Side-chain changes in a minibinder against a Sphingomonadales glutathione peroxidase

The binder covered a surface of Sphingomonadales glutathione peroxidase made mostly of loops, where aromatic side chains lie among lysines, glutamines and exposed backbone. All structures and outcomes here are model predictions, and none was tested experimentally.

Target sequence: MSSPQTIADFKAKKPNGEVIDLAEKAGKVLLVVNTASKCGFTPQHDGLEALWKKYGERGFEVLAFPCNQFGGQEPGTADEIESFCKVNFGLSFPLMAKIDVNGTGADPLYEWLKKEAPGVLGTKAIKWNFTKFLIGRDGKVVRRYASTDKPESIAKDIEALL

Starting binder, 84 residues: MTLVERIAREYRERPELIGDYIAELYEASGGDLDEFKRLMRESPLAEYAGSMVAVVAAARAGNFEANPEHAEMSPAEVVRDVAR

The predicted pose of the binder on its target:
Amino acid sequence: MSSPQTIADFKAKKPNGEVIDLAEKAGKVLLVVNTASKCGFTPQHDGLEALWKKYGERGFEVLAFPCNQFGGQEPGTADEIESFCKVNFGLSFPLMAKIDVNGTGADPLYEWLKKEAPGVLGTKAIKWNFTKFLIGRDGKVVRRYASTDKPESIAKDIEALL
Amino acid sequence: MTLVERIAREYRERPELIGDYIAELYEASGGDLDEFKRLMRESPLAEYAGSMVAVVAAARAGNFEANPEHAEMSPAEVVRDVAR
Repeated sequence: MSSPQTIADFKAKKPNGEVIDLAEKAGKVLLVVNTASKCGFTPQHDGLEALWKKYGERGFEVLAFPCNQFGGQEPGTADEIESFCKVNFGLSFPLMAKIDVNGTGADPLYEWLKKEAPGVLGTKAIKWNFTKFLIGRDGKVVRRYASTDKPESIAKDIEALL
Repeated sequence: MTLVERIAREYRERPELIGDYIAELYEASGGDLDEFKRLMRESPLAEYAGSMVAVVAAARAGNFEANPEHAEMSPAEVVRDVAR
């Protein structure tokens, strides 16, 4: 099997266990984010929602994956996470299933993302909650953003791809 | 000019160096997390204060499973790396 070429080569799960073939997202601009409901960066949920509301009808989508690997800030079950996020953040975009992003149990999508867009100093590992990867319409990784890159600051790069 | 005032000026000019500014505020705190939080809140980086305290707390607890390379870094280096 050849190496994966685009995000369309991967699958993701919804919290209910339903498998989503990411080939179904072909042609969209995607922002892939590892999230946590209890992290100090949780106000970034509002920024992600704003991006989705602004660009969603122009072919943009947020793929948000809860992850408990950074400070233990996403410990809940899938149902608890989904309920908490809907109640406390009012999110209109769906959350995906909770995954690991680093280590031997890391989701294959994240192994690919890290390989395609390593960090600033060439380190591949996800550094903290709310690391973001921007995917162009061709399904290739365009850019990686640190936890401190606000979702609002990504809007210009999204515009350039739409 | 205080450290916080200098960082406020430099951040306006070079926001891409945010990791360095956070690390400087941590070093100025002497490693005291209450002081680190206070310095962050007095700076234009106030919105990151809680998250950066959490980063330091994880590093001090030896919580490096997800990022083994952080085990070789000081807490100042960890916050700088997280913000890059």

At the start, binder helix 4 lay across the target's Gly40, Phe41 and Trp128, while helix 6 met target Lys127, Trp128 and Thr148. Helix 2 and the loop after helix 4 added further contacts. Each variant was made from the template, meaning the best design at that point.

1. A66V+D81S scored far below the template. The binder's loop residue Ala66 had rested against target Gln69 and Phe70, and Asp81 in helix 6 had formed a salt bridge with target Lys127. The variant could not be placed reliably. Valine may have crowded the loop and serine gave up the charge, but their effects were not separated.

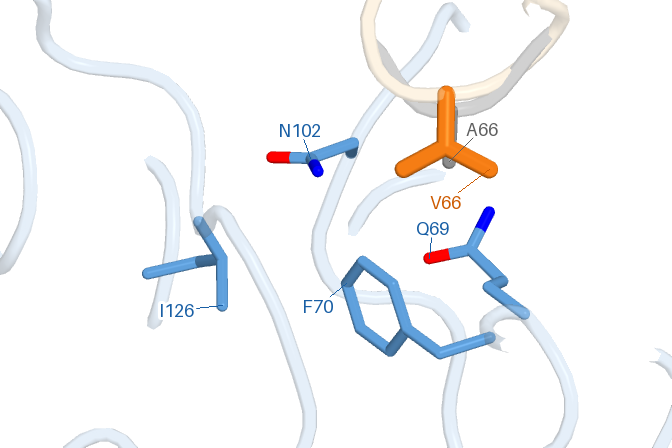
A66V, with the old side chain in gray, the new one in orange, and target Gln69, Phe70, Asn102 and Ile126 in blue. Dashes in these pictures mark polar contacts in a single prediction; the discussion ignores those that don't recur across predictions.

2. With S51L+N67E, predicted affinity decreased. Ser51 in binder helix 4 had touched target Gly40 and Phe41, while the binder's loop residue Asn67 hydrogen-bonded to the backbone of target Ile126. No dependable binding mode emerged. Leucine may have been too bulky, and glutamate lacks asparagine's hydrogen-bond donor.

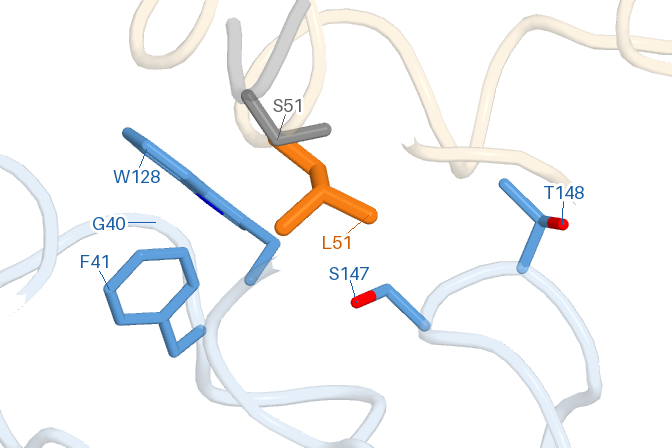
S51L near target Gly40, Phe41, Trp128 and Thr148.

3. S51P+R84V gave a predicted gain and became the template. Binder Pro51 kept serine's contacts with target Gly40 and Phe41, where a compact nonpolar ring plausibly fitted well. At the binder's C-terminus, Val84 settled against target Leu121, which arginine had only grazed. Either change could have been responsible.

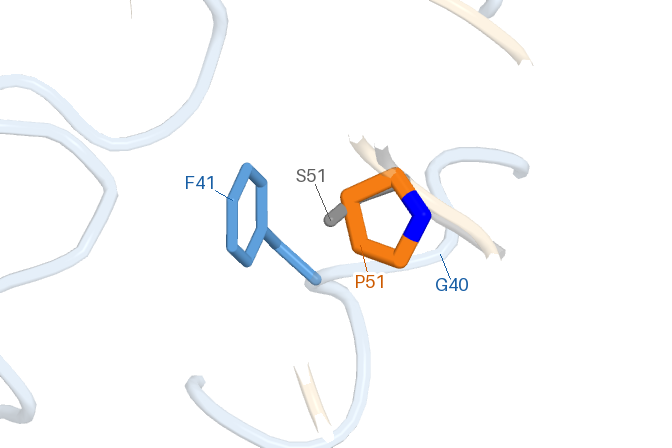
S51P beside target Gly40 and Phe41.

4. D81W+V82N made the modelled interaction much weaker. These helix 6 changes removed the charge paired with target Lys127 and put a polar amide where binder Val82 had met target Trp128. Either could explain why the binder no longer had a well-defined position.

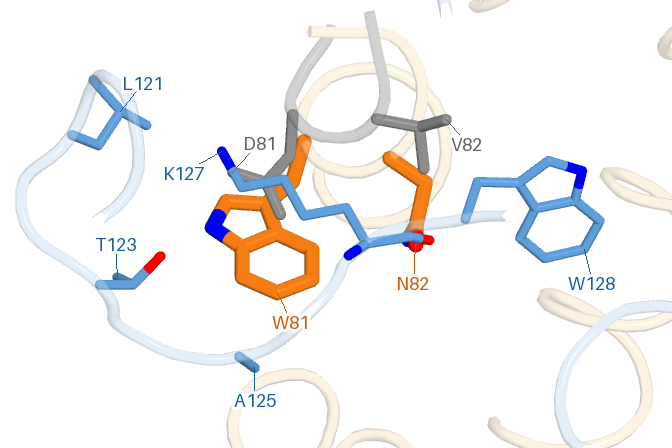
D81W+V82N with target Leu121, Thr123, Lys127 and Trp128.

5. D81E+A83D brought a large predicted loss, with no trustworthy placement. Glutamate kept the charge facing target Lys127 but lengthened its reach. Binder Ala83 had made a backbone hydrogen bond to target Thr148, and such a close approach may have left little room for a carboxylate.

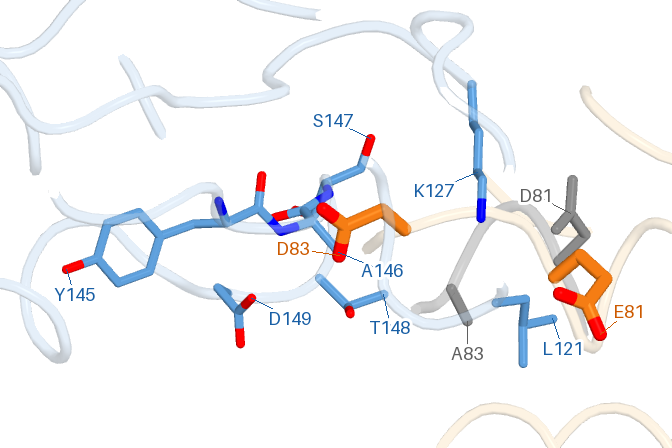
D81E+A83D laid onto the earlier design's pose, near target Lys127, Ala146, Thr148 and Asp149.

6. I18E scored far below the template. Ile18 in binder helix 2 had leaned on target Thr148, and the variant's docking was uncertain. This single change suggested that the site tolerates a charge poorly, although isoleucine may also have supported the binder's own fold.

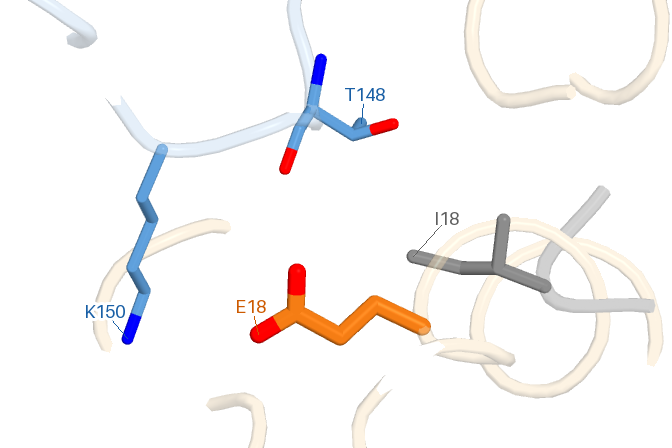
I18E next to target Thr148 and Lys150.

7. For I18V+D81L, predicted affinity decreased. The binder's shorter Val18 hardly reached target Thr148. Its Leu81 contacted target Leu121, Thr123 and Lys127, with a backbone hydrogen bond to that lysine, but the salt bridge was gone, and binder Ala66 lost touch with target Phe70. The new contacts apparently did not repay these losses.

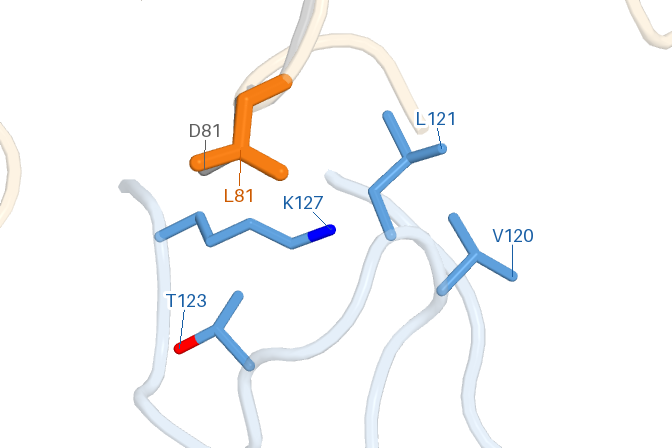
D81L among target Val120, Leu121, Thr123 and Lys127.

8. A54E+E69H strengthened the modelled interaction, and both changes were carried forward. In binder helix 4, Ala54 had only brushed target Gln73 and Trp128, whereas Glu54 reached far enough to hydrogen-bond with Gln73 and the backbone of target Gly40. In helix 5, Glu69 had skimmed target Ala125, and His69 now rested on target Thr123. The hydrogen bonds offered a plausible explanation, but neither change was tried alone.

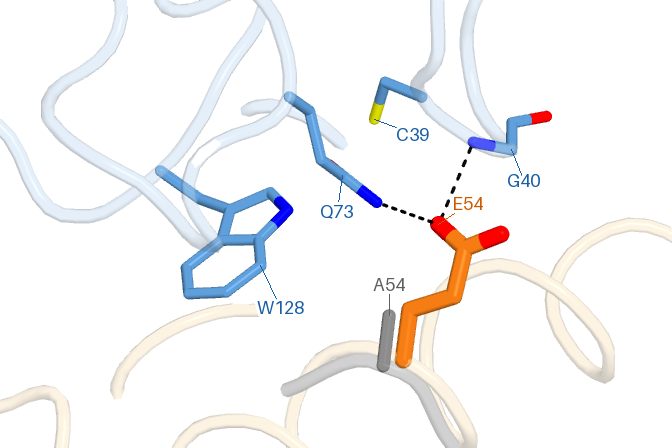
A54E with target Cys39, Gly40, Gln73 and Trp128.

9. P51D+H69E produced a large predicted loss. Binder Asp51 still touched target Phe41 but no longer Gly40, and binder Glu54 lost its hydrogen bond to that glycine. Acids a helical turn apart may have repelled each other. Binder Glu69 traded histidine's contact with target Thr123 for a salt bridge to target Lys127, which did not rescue the variant.

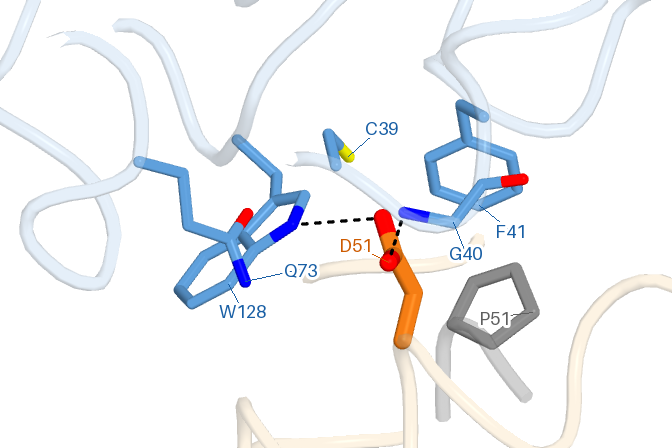
P51D near target Gly40, Phe41, Gln73 and Trp128.

10. With V55A, predicted affinity decreased sharply. Ala55 in binder helix 4 still touched target Trp128, as valine had, but binder Ala58 lost its contact with the same ring. Valine's branched side chain probably filled the space needed to seat this stretch of helix on the indole.

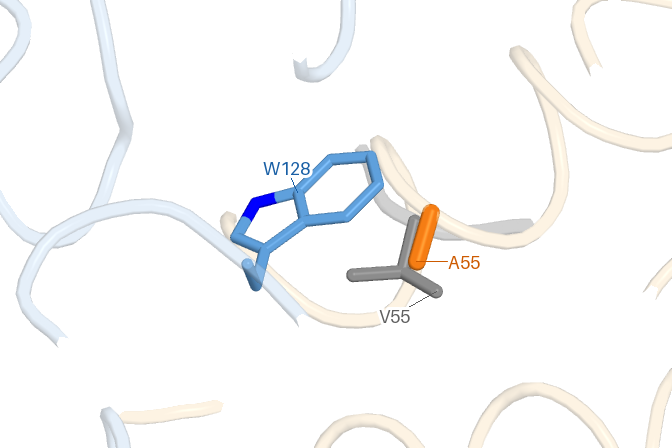
V55A beside target Trp128.

11. V82R scored far below the template. Val82 in binder helix 6 had also lain against target Trp128, and no convincing complex was modelled with arginine there. A long, charged side chain probably could not fit a spot suited to a small hydrophobic one, especially near target Lys127.

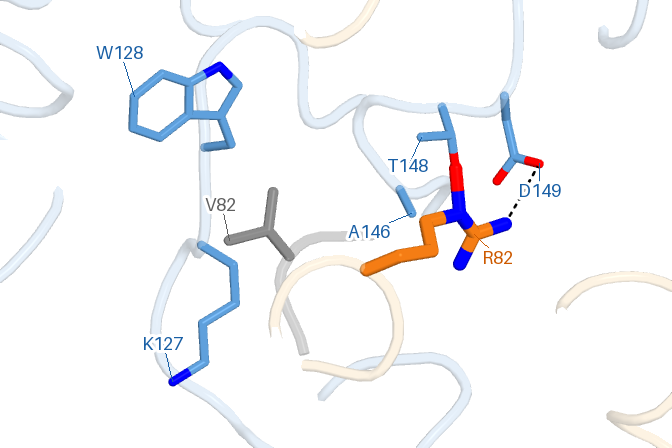
V82R with target Lys127, Trp128, Ala146 and Thr148.

12. H70W+A83E left the modelled interaction much weaker and the binding geometry unresolved. His70 in binder helix 5 had made only glancing contact with target Lys127, while binder Ala83 had bonded through its backbone to target Thr148. An acid at position 83 was again suspect, as in variant 5, though the bulky tryptophan could have contributed.

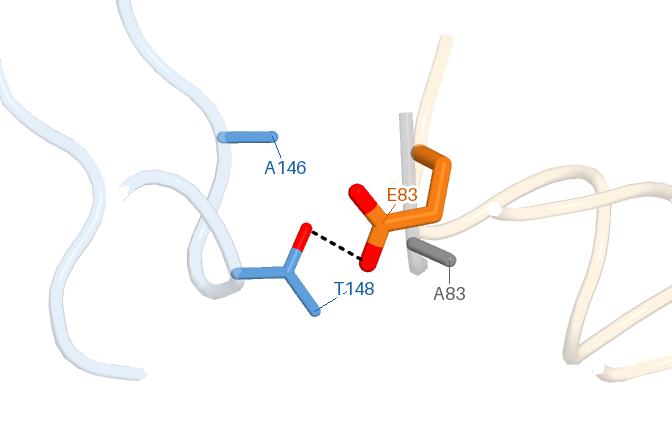
A83E near target Ala146 and Thr148.

13. H69N+V82L gave a predicted loss. Binder Asn69 scarcely reached target Thr123, while binder Leu82 stayed on target Trp128. The binder's Met52 picked up contact with target Phe41, and its Asp81 a backbone hydrogen bond to target Lys127. However, the hydrogen bonds from binder Asn67 and Ala83 to target Ile126 and Thr148 disappeared, perhaps because the larger leucine shifted the binder.

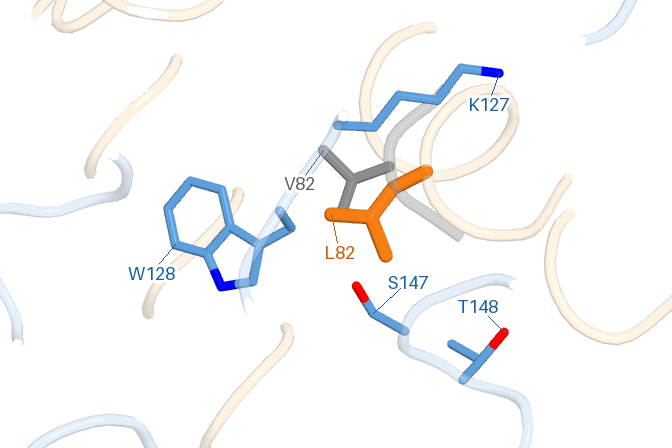
V82L among target Lys127, Trp128, Ser147 and Thr148.

14. E54F+A58L scored below the template. Both new helix 4 side chains touched target Gly71 and Trp128, Phe54 also met target Gln73, and binder Asn67 gained a hydrogen bond to the backbone of target Lys127. Glutamate's bonds to target Gly40 and Gln73 were lost, however, and added nonpolar bulk seemed a poor substitute at this polar patch.

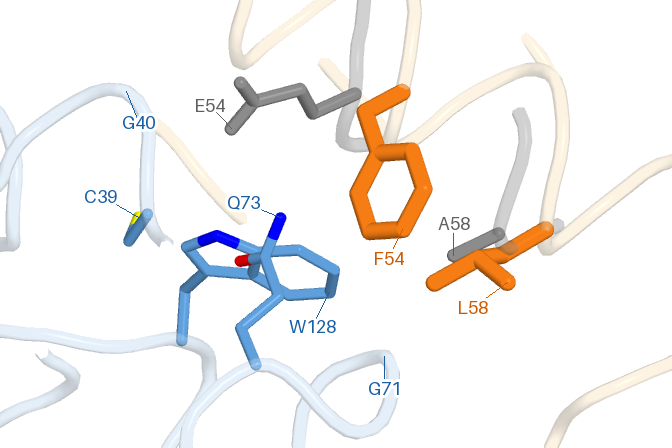
E54F+A58L with target Gly40, Gly71, Gln73 and Trp128.

15. V84R left predicted affinity essentially unchanged, so the template kept valine. By now this terminal binder residue only grazed target Val120 and Ala146, and arginine was similarly marginal at target Leu121 and Ala146. That suggested Pro51 had supplied most of the predicted gain in variant 3.

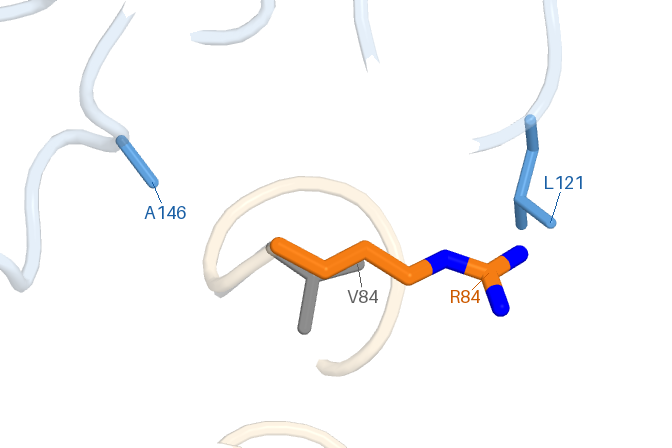
V84R near target Leu121 and Ala146.

16. A83Y caused a large predicted loss, and the binder's position became uncertain. With the backbone of binder Ala83 bonded to target Thr148, there was probably no space for an aromatic ring. Limited room would also fit the earlier aspartate and glutamate results here.

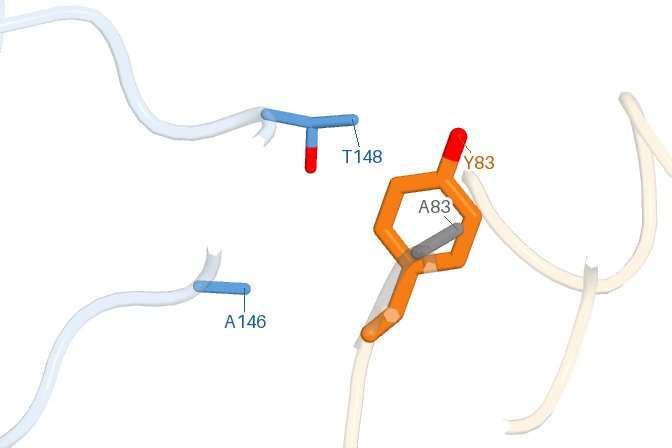
A83Y beside target Ala146 and Thr148.

17. With E47Y, predicted affinity increased, and the change was kept. Glu47 in binder helix 4 had formed a salt bridge with target Lys150. Tyr47 gave that up but still lay against the lysine and also reached target Phe41, which binder Met52 touched again. More complete cover of that aromatic ring likely outweighed the lost charge pair.

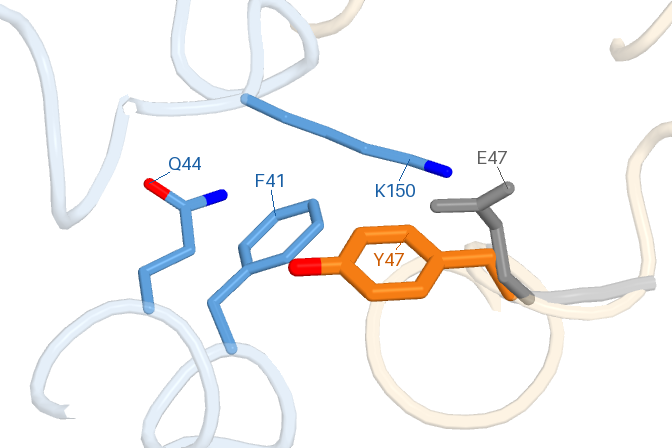
E47Y with target Phe41, Gln44 and Lys150.

Variant 17 was the best overall. It carried E47Y+P51 and Glu54 on helix 4 (the changes E47Y, S51P and A54E), along with E69H and R84V, and scored far above the start with a confidently modelled interface.

Final sequence: MTLVERIAREYRERPELIGDYIAELYEASGGDLDEFKRLMRESPLAYYAGPMVEVVAAARAGNFEANPHHAEMSPAEVVRDVAV

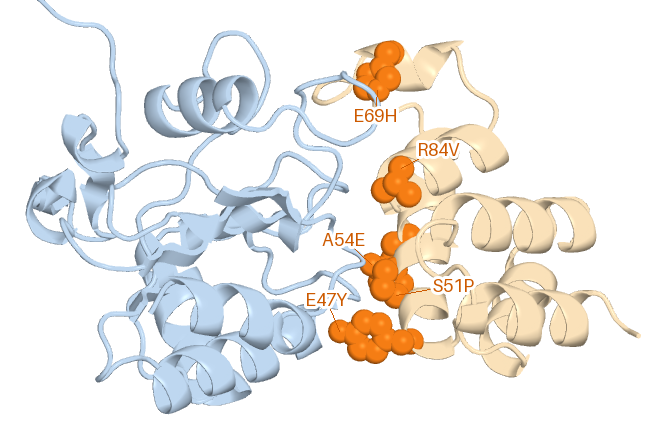
The final complex, with the target in pale blue, the binder in pale orange and side chains that differ from the start as orange spheres.

The predictions favored a binder that fits closely around target Phe41 and Trp128. Binder Tyr47, Tyr48, Pro51 and Met52 covered the phenylalanine with aromatic or nonpolar groups, while the compact Val55, Ala58 and Val82 covered the tryptophan. At target Thr148, the favored arrangement was the binder's hydrophobic Ile18, a small Ala83 and a hydrogen bond from Tyr48.

Around this core, the predictions favored matched polar partners: binder Glu54 for target Gly40 and Gln73, binder Asn67 for the backbone of target Ile126, and binder Asp81 for target Lys127, although these positions were only changed in pairs with others. The clearest things to avoid in the binder were an acid at 18, shrinking Val55, arginine at 82 and bulk at 83, with weaker evidence against an acid at 51.